# Nanobody replacements against a YgiT-type zinc finger protein

The target is a YgiT-type zinc finger protein from Bacillaceae, possibly just one domain of it.

Target sequence: MDSCPKCQGMLRIGKTFYTFDGNNTEESPIVAFINMPMLCLNAECENYAGEDQSKPRYIVETVKNQVN

Starting nanobody, numbered sequentially along the chain: QVQLVESGGGLVQAGGSLRLSCAASGRTFSNYIMAWFRQAPGKEREFVAAVSGDGVRIYADSVKGRFTISRDNAKNTVFLQMNSLKPEDTAVYYCAALRRLGIVDSPEYYDYWGQGTQVTVSS

Structure prediction before any mutation:
Amino acid sequence: MDSCPKCQGMLRIGKTFYTFDGNNTEESPIVAFINMPMLCLNAECENYAGEDQSKPRYIVETVKNQVN
Amino acid sequence: QVQLVESGGGLVQAGGSLRLSCAASGRTFSNYIMAWFRQAPGKEREFVAAVSGDGVRIYADSVKGRFTISRDNAKNTVFLQMNSLKPEDTAVYYCAALRRLGIVDSPEYYDYWGQGTQVTVSS
């Protein structure tokens, strides 16, 4: 999603982070994801992420993309 | 219980290369995600690279194309090949081990840490 569900403002990508998933087996090999937290930067919105985008007080959603 | 010991740090001219090694002791090395972090004076510990037990690798944007992480599970060793070094790569480099799942580029998720090895890149 690219719009805030409360104020309709365009969401911004916050500090990304990496995760691994799987368990190192043939059935579930390890895969890597970049995680993109989607932030509302409208200070008037109840979903406002706050001033420090690297430590948001609210994240609208986190989008995951596989990177391997 | 895992113990980690880094080696291979030193002083190098900008544009040069270094290879860091991390010797791990303990059981089931292949089950751990192994990573390198670095910390410059006055800064927080910063993610550099990680490798899963089966060889999936990820890198911080600032080092992609210049650094290569690798592991040798038979020797319980992790390596960081650092090419095209820049003065901003100057830091203490730490080897770290993460049990299975977690946020890979976040230092608070790592269970075991080495003592660090100093890398200094002069201009």

Every structure and every change in binding described here is a computed prediction, unconfirmed by experiment.

## G102I

Problem: Is G102I tolerated without loss of predicted affinity?

Solution: No, predicted affinity falls. G102, in the binder's CDR3, only grazes target Y18, T19 and F20, yet with isoleucine no reliable complex emerges. The loop may need glycine's flexibility. The starting design remains the reference, the best so far.

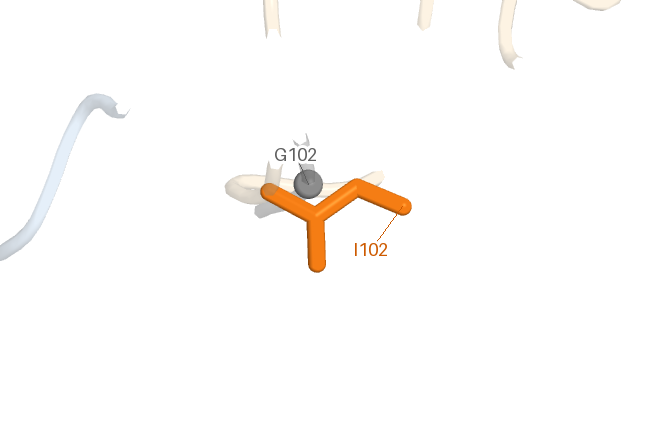
G102I, with no target residue near enough to draw; close-ups show old side chains gray, new ones orange and target residues blue. Throughout, dashed lines are the polar contacts of just the one model drawn; the text follows the consensus of the predictions, so the two can differ.

## S52M

Problem: What does S52M do to the binder's modelled recognition of the target?

Solution: Recognition suffers. Serine in CDR2 rests against target F20 and I30, whereas methionine leaves the binding position uncertain. Although methionine suits hydrophobic neighbours, it is probably too long here. The reference keeps serine.

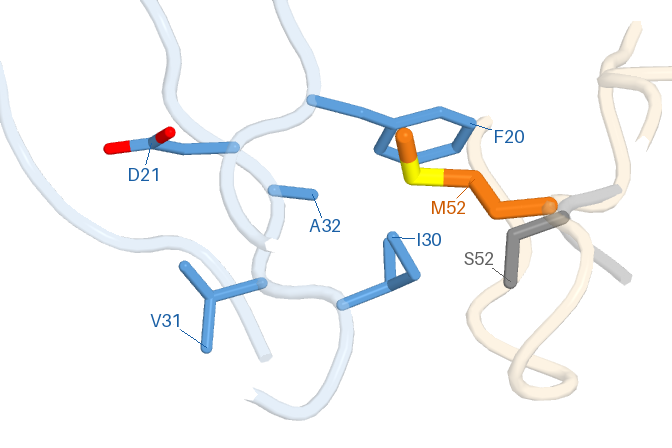
S52M overlaid on the reference pose, near target F20, D21 and I30.

## D105V

Problem: True or false: D105V weakens predicted binding.

Solution: True, it weakens. The CDR3 aspartate lies against target F17 and Y18 and hydrogen-bonds to the Y18 backbone. Valine's side chain cannot make that bond, which may be why no convincing complex forms. The candidate is dropped.

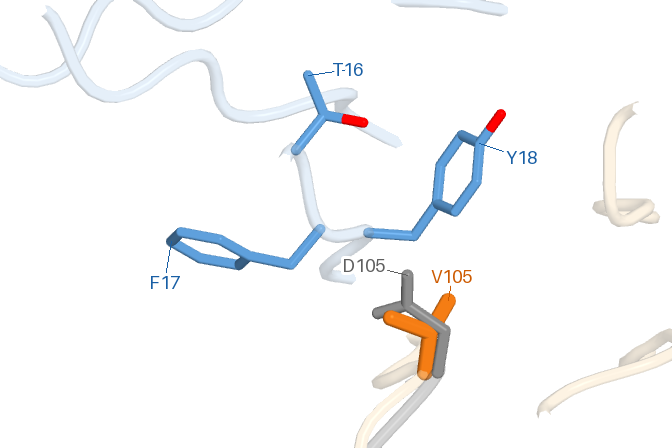
D105V overlaid on the reference pose, near target T16, F17 and Y18.

## V104T

Problem: Will V104T let the binder engage the target more strongly in the model?

Solution: No, less strongly. V104 in CDR3 pairs backbone to backbone with target Y18 and touches Y18, T19 and F20. Threonine has a similar shape but gives no dependable pose, suggesting that a hydroxyl is unwelcome among these aromatic rings. Valine stays.

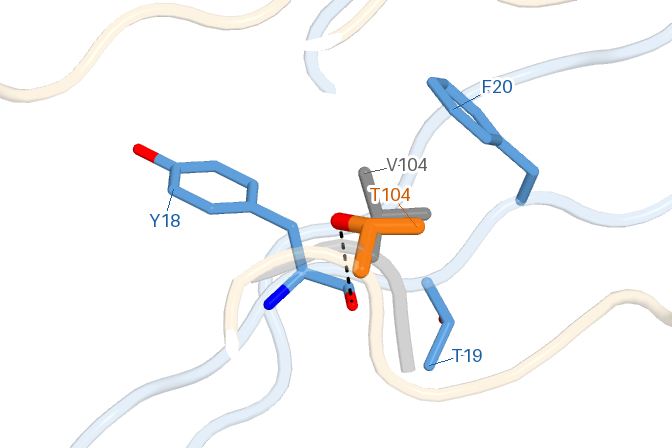
V104T beside target Y18, T19 and F20.

## I58V+D105T

Problem: Does predicted affinity survive I58V+D105T?

Solution: Yes, and it even improves. In CDR2, the shorter V58 still meets target Y18 and F20 but no longer reaches A32. T105 preserves aspartate's contacts with target F17 and Y18, including the bond to the Y18 backbone, which a hydroxyl can make and valine could not.

Nearby, the backbone of binder Y59 gains a hydrogen bond to target Y18, and contact with target T19 passes from binder V104 to I103. Neither replacement can be credited alone, and both enter the new reference.

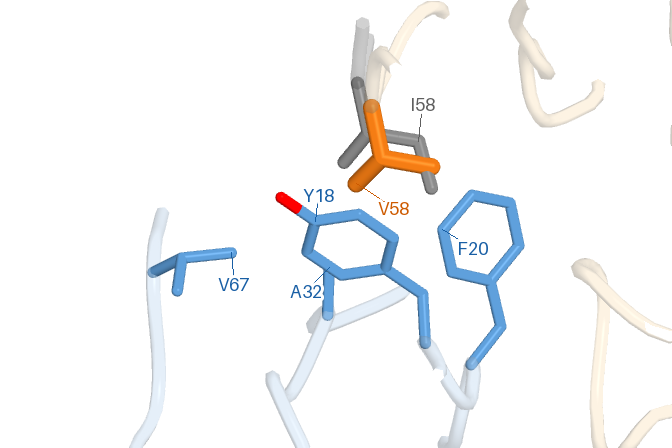
I58V near target Y18, F20, A32 and V67.

## L98K

Problem: How does L98K affect predicted recognition?

Solution: Recognition improves greatly. Neither leucine nor lysine at this CDR3 position touches the target consistently, and the only gain is binder A50 meeting target F20. The contacts do not explain so large an effect, though lysine might influence how the loop sits. This candidate becomes the reference.

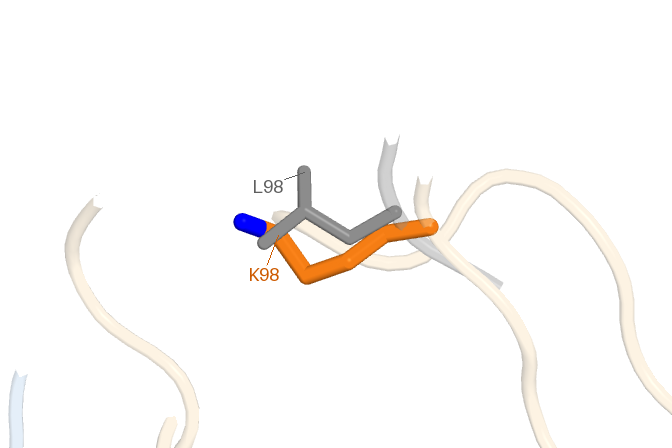
L98K, with no target residue close enough to show.

## S52L

Problem: True or false: the binder is expected to bind more weakly with S52L.

Solution: True, much more weakly. Serine's fit against target F20 and I30 gives way to an unresolved pose. As with methionine, the likely trouble is bulk in a tight space. The reference is unchanged.

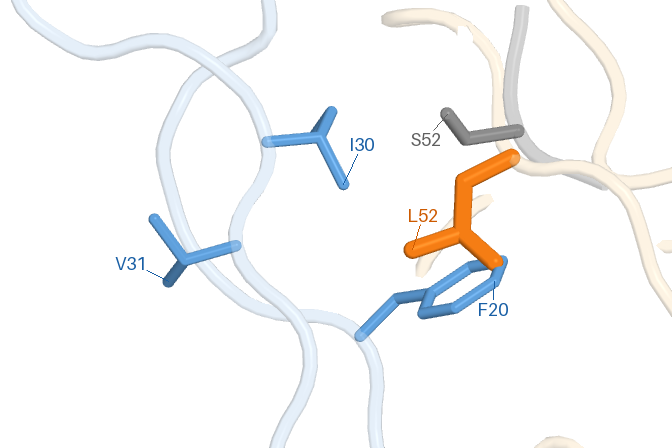
S52L superimposed on the reference pose, near target F20, I30 and V31.

## V104R

Problem: Will V104R strengthen predicted engagement?

Solution: No, it becomes far weaker. Valine sits against target Y18 and F20 while its backbone pairs with Y18. Arginine brings length and charge to this apparently snug, nonpolar site, and no credible complex results. It is not kept.

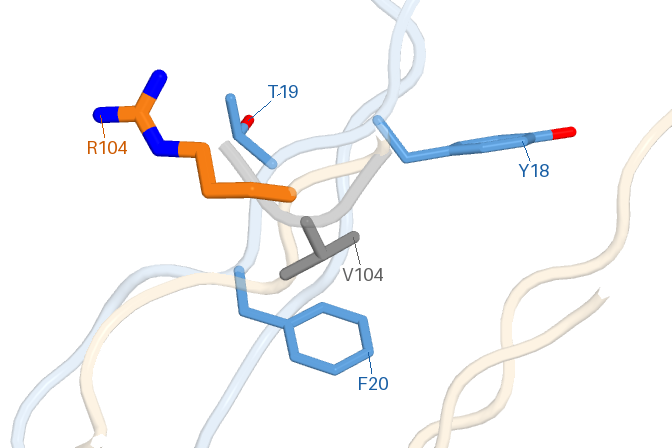
V104R superimposed on the reference pose, near target Y18, T19 and F20.

## V58W+T105F

Problem: Can the binder take V58W+T105F without losing predicted affinity?

Solution: No, the loss is large. Binder V58 and T105 both touch target Y18, with V58 also meeting F20 and T105 meeting F17. With the aromatic pair, the binder finds no settled position. Crowding is plausible, as is loss of threonine's hydrogen bond, but the effects cannot be separated. Both are discarded.

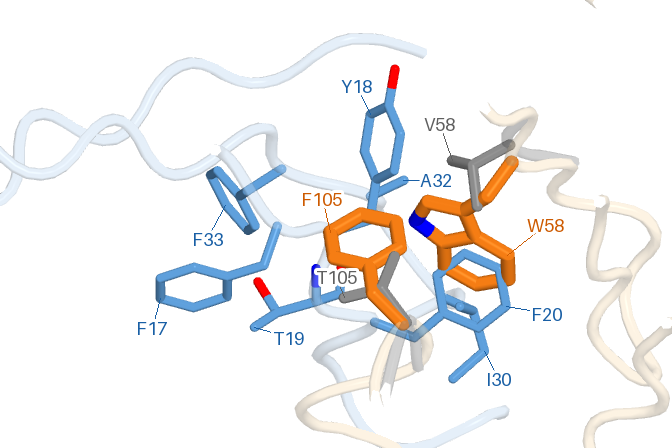
V58W+T105F overlaid on the reference pose, near target F17, Y18, F20 and A32.

## S52Y+V104M

Problem: What happens to modelled recognition with S52Y+V104M?

Solution: It suffers badly. Binder S52 and V104 both contact target F20, and enlarging them together leaves no trustworthy pose. Either could be responsible, although tyrosine fits the pattern of poorly tolerated bulk at position 52. The reference stands.

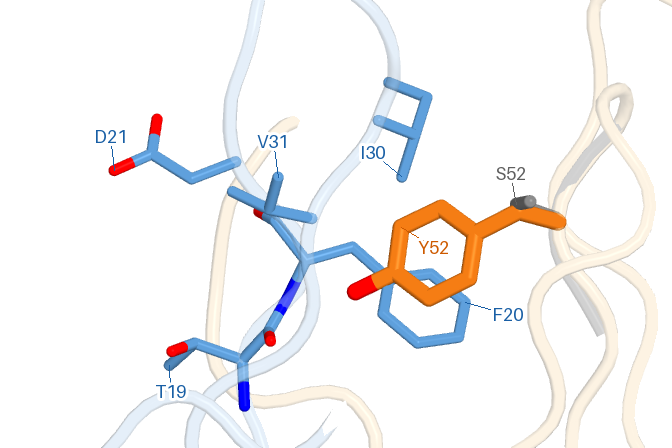
S52Y overlaid on the reference pose, near target F20, D21 and I30.

## I103S

Problem: True or false: I103S makes this a weaker binder in the prediction.

Solution: True, far weaker. The CDR3 isoleucine leans on target F17, while serine yields no well-defined complex. A small polar side chain presumably covers too little of that ring. Isoleucine is retained.

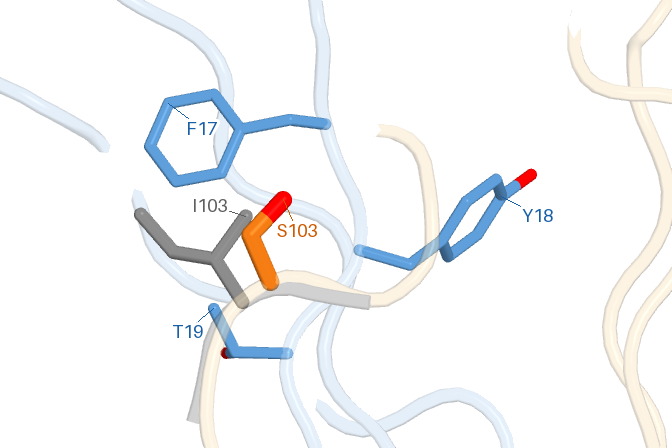
I103S beside target F17, Y18 and T19.

## V56I+G102P

Problem: Will V56I+G102P tighten the modelled hold on the target?

Solution: No, it loosens greatly. In the reference, V56 in CDR2 touches target I30 and N68, and binder G102 shares a backbone hydrogen bond with target F20. The candidate has no reliable pose. Proline is a suspect because it stiffens the loop and lacks a backbone NH, but V56I is not tested alone. Neither is carried forward.

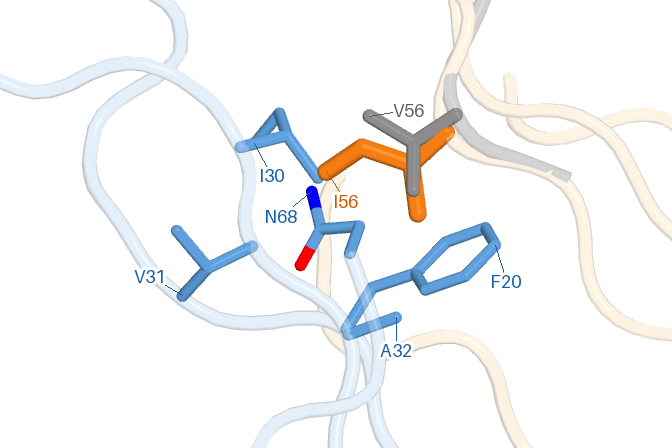
V56I superimposed on the reference pose, near target F20, I30, A32 and N68.

## I103L

Problem: Is predicted affinity preserved with I103L?

Solution: No, it declines. Leucine keeps the contact with target F17 and adds T19, but binder T105 loses its hydrogen bond to the target Y18 backbone. Moving the side chain's branch point may shift the loop enough to cost more than the added contact earns. The reference keeps isoleucine.

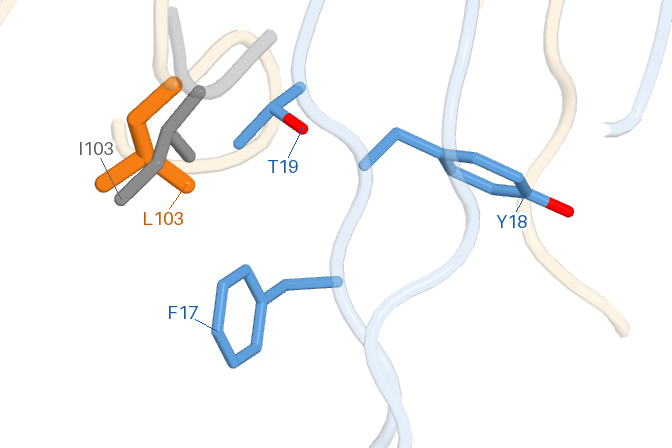
I103L beside target F17, Y18 and T19.

## S52T

Problem: How well is the binder expected to recognise the target after S52T?

Solution: Far less well. Threonine keeps serine's hydroxyl and adds only a methyl group, yet the binder loses its defined placement against target F20 and I30. Together with the larger replacements, this suggests almost no spare room. Serine remains.

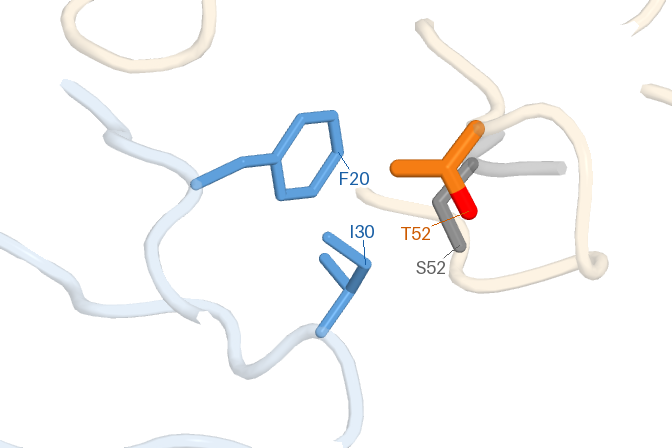
S52T beside target F20 and I30.

## T105N

Problem: True or false: T105N lowers predicted binding strength.

Solution: True, and sharply. Asparagine, like threonine, touches target F17 and Y18 and bonds to the Y18 backbone, so the contacts do not account for the drop. Making that hydrogen bond is evidently not sufficient. Threonine stays.

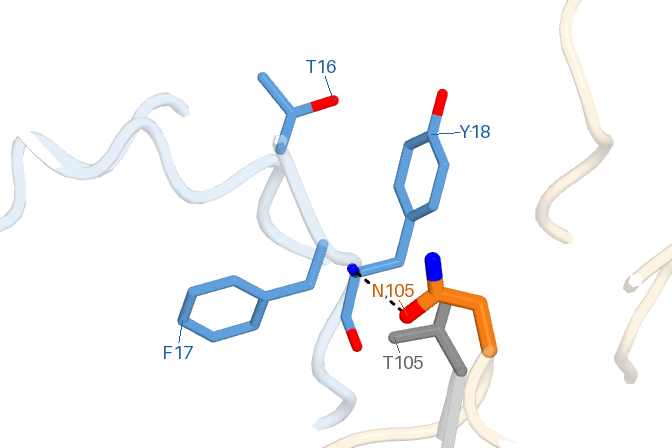
T105N beside target T16, F17 and Y18.

## V56F

Problem: Will V56F give stronger engagement in the model?

Solution: Yes, stronger. Phenylalanine keeps valine's contacts with target I30 and N68 and extends to A32 and V67, apparently filling a hydrophobic patch that valine cannot span.

The surrounding interface also adjusts. The backbones of binder N31 and G53 gain hydrogen bonds to target N24, and binder D54 pairs backbone to backbone with target T25. In exchange, binder A50 leaves target F20, D54 stops packing against target I30, and binder Y59 loses its bond to target Y18. This candidate becomes the reference.

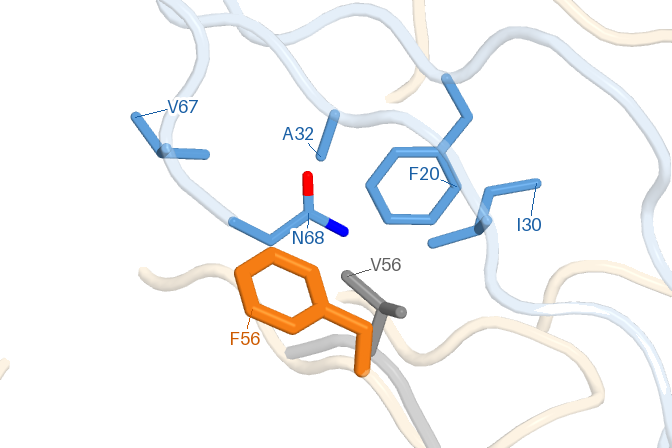
V56F among target F20, I30, A32, V67 and N68.

## I33S+F56L

Problem: Is I33S+F56L tolerated with no cost in predicted affinity?

Solution: No, the cost is heavy. I33 in CDR1 touches target F20, and binder F56 covers target I30, A32, V67 and N68. Shrinking both leaves no convincing complex, probably through lost hydrophobic contact, though the share of each is unknown. The reference keeps I33 and F56.

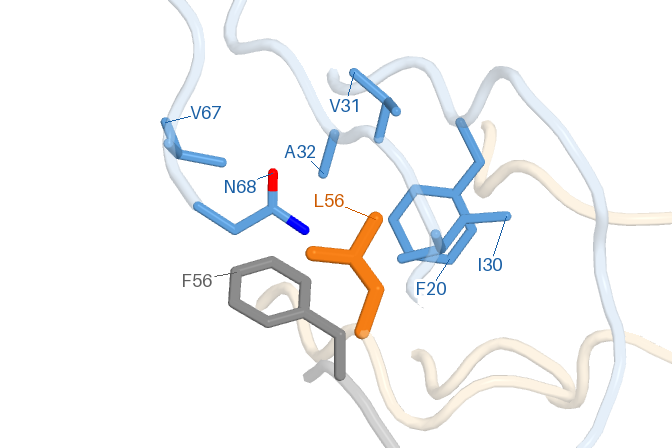
F56L overlaid on the reference pose, near target I30, A32, V67 and N68.

## D54L+G102Q

Problem: What effect does D54L+G102Q have on predicted recognition?

Solution: Recognition suffers greatly. D54 in CDR2 lies against target S28 and P29, pairs with the T25 backbone and hydrogen-bonds to the I30 backbone. Leucine cannot supply that side-chain bond, while glutamine may disturb the backbone pairing of binder G102 with target F20. Either could explain why the pose becomes uncertain, and neither is kept.

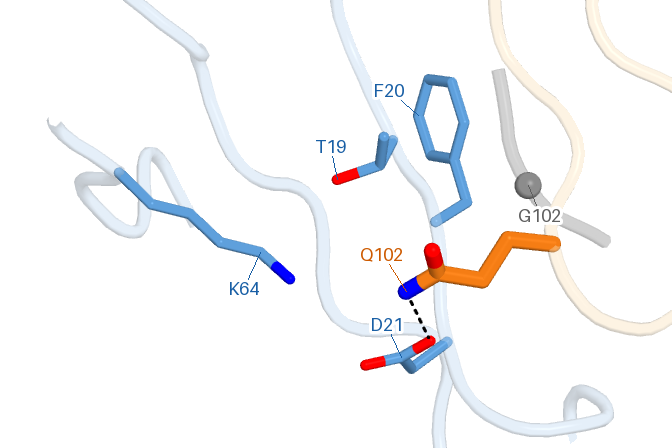
G102Q near target T19, F20, D21 and K64.

## What this target wants from a binder

The best design carries V56F+I58V+L98K+D105T. It is predicted to bind far better than the starting nanobody, with moderate confidence in the modelled interface.

Final sequence: QVQLVESGGGLVQAGGSLRLSCAASGRTFSNYIMAWFRQAPGKEREFVAAVSGDGFRVYADSVKGRFTISRDNAKNTVFLQMNSLKPEDTAVYYCAAKRRLGIVTSPEYYDYWGQGTQVTVSS

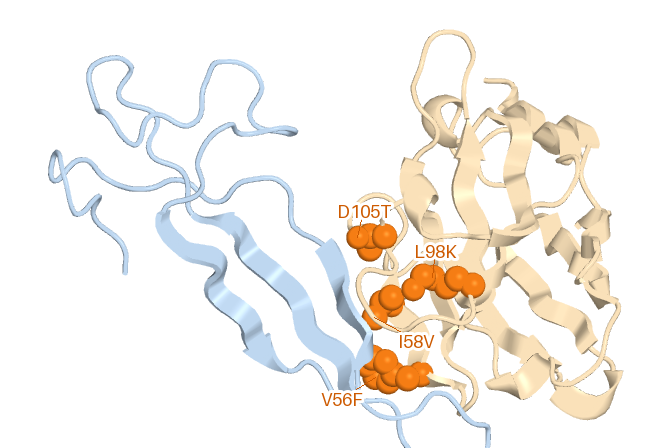
The final complex, with the target pale blue, the binder pale orange and side chains that differ from the start as orange spheres.

The predictions favor a CDR3 that runs along the target's F17 to F20 strand, held by backbone hydrogen bonds from binder G102 and V104. They prefer glycine at 102, and the branched, nonpolar isoleucine and valine at 103 and 104. At 105 they favor threonine, a compact side chain that bonds to the target Y18 backbone. Lysine at 98 helps greatly without steady contact of its own.

Target F20 is the hub, touched by binder I33, S52, V58, L101 and V104. In CDR2, the predictions favor a very small residue at 52 and an aromatic ring at 56, which reaches target I30, A32, V67 and N68. Binder I33, V58 and the hydrogen-bonding D54 seem worth keeping, although they were varied only in pairs.

The changes to avoid, by these predictions, are added bulk at binder positions 52 and 102, polar side chains at 103 and 104, and nonpolar ones at 105. Close chemical resemblance is no guarantee either, since S52T, I103L, V104T and T105N all lower predicted binding.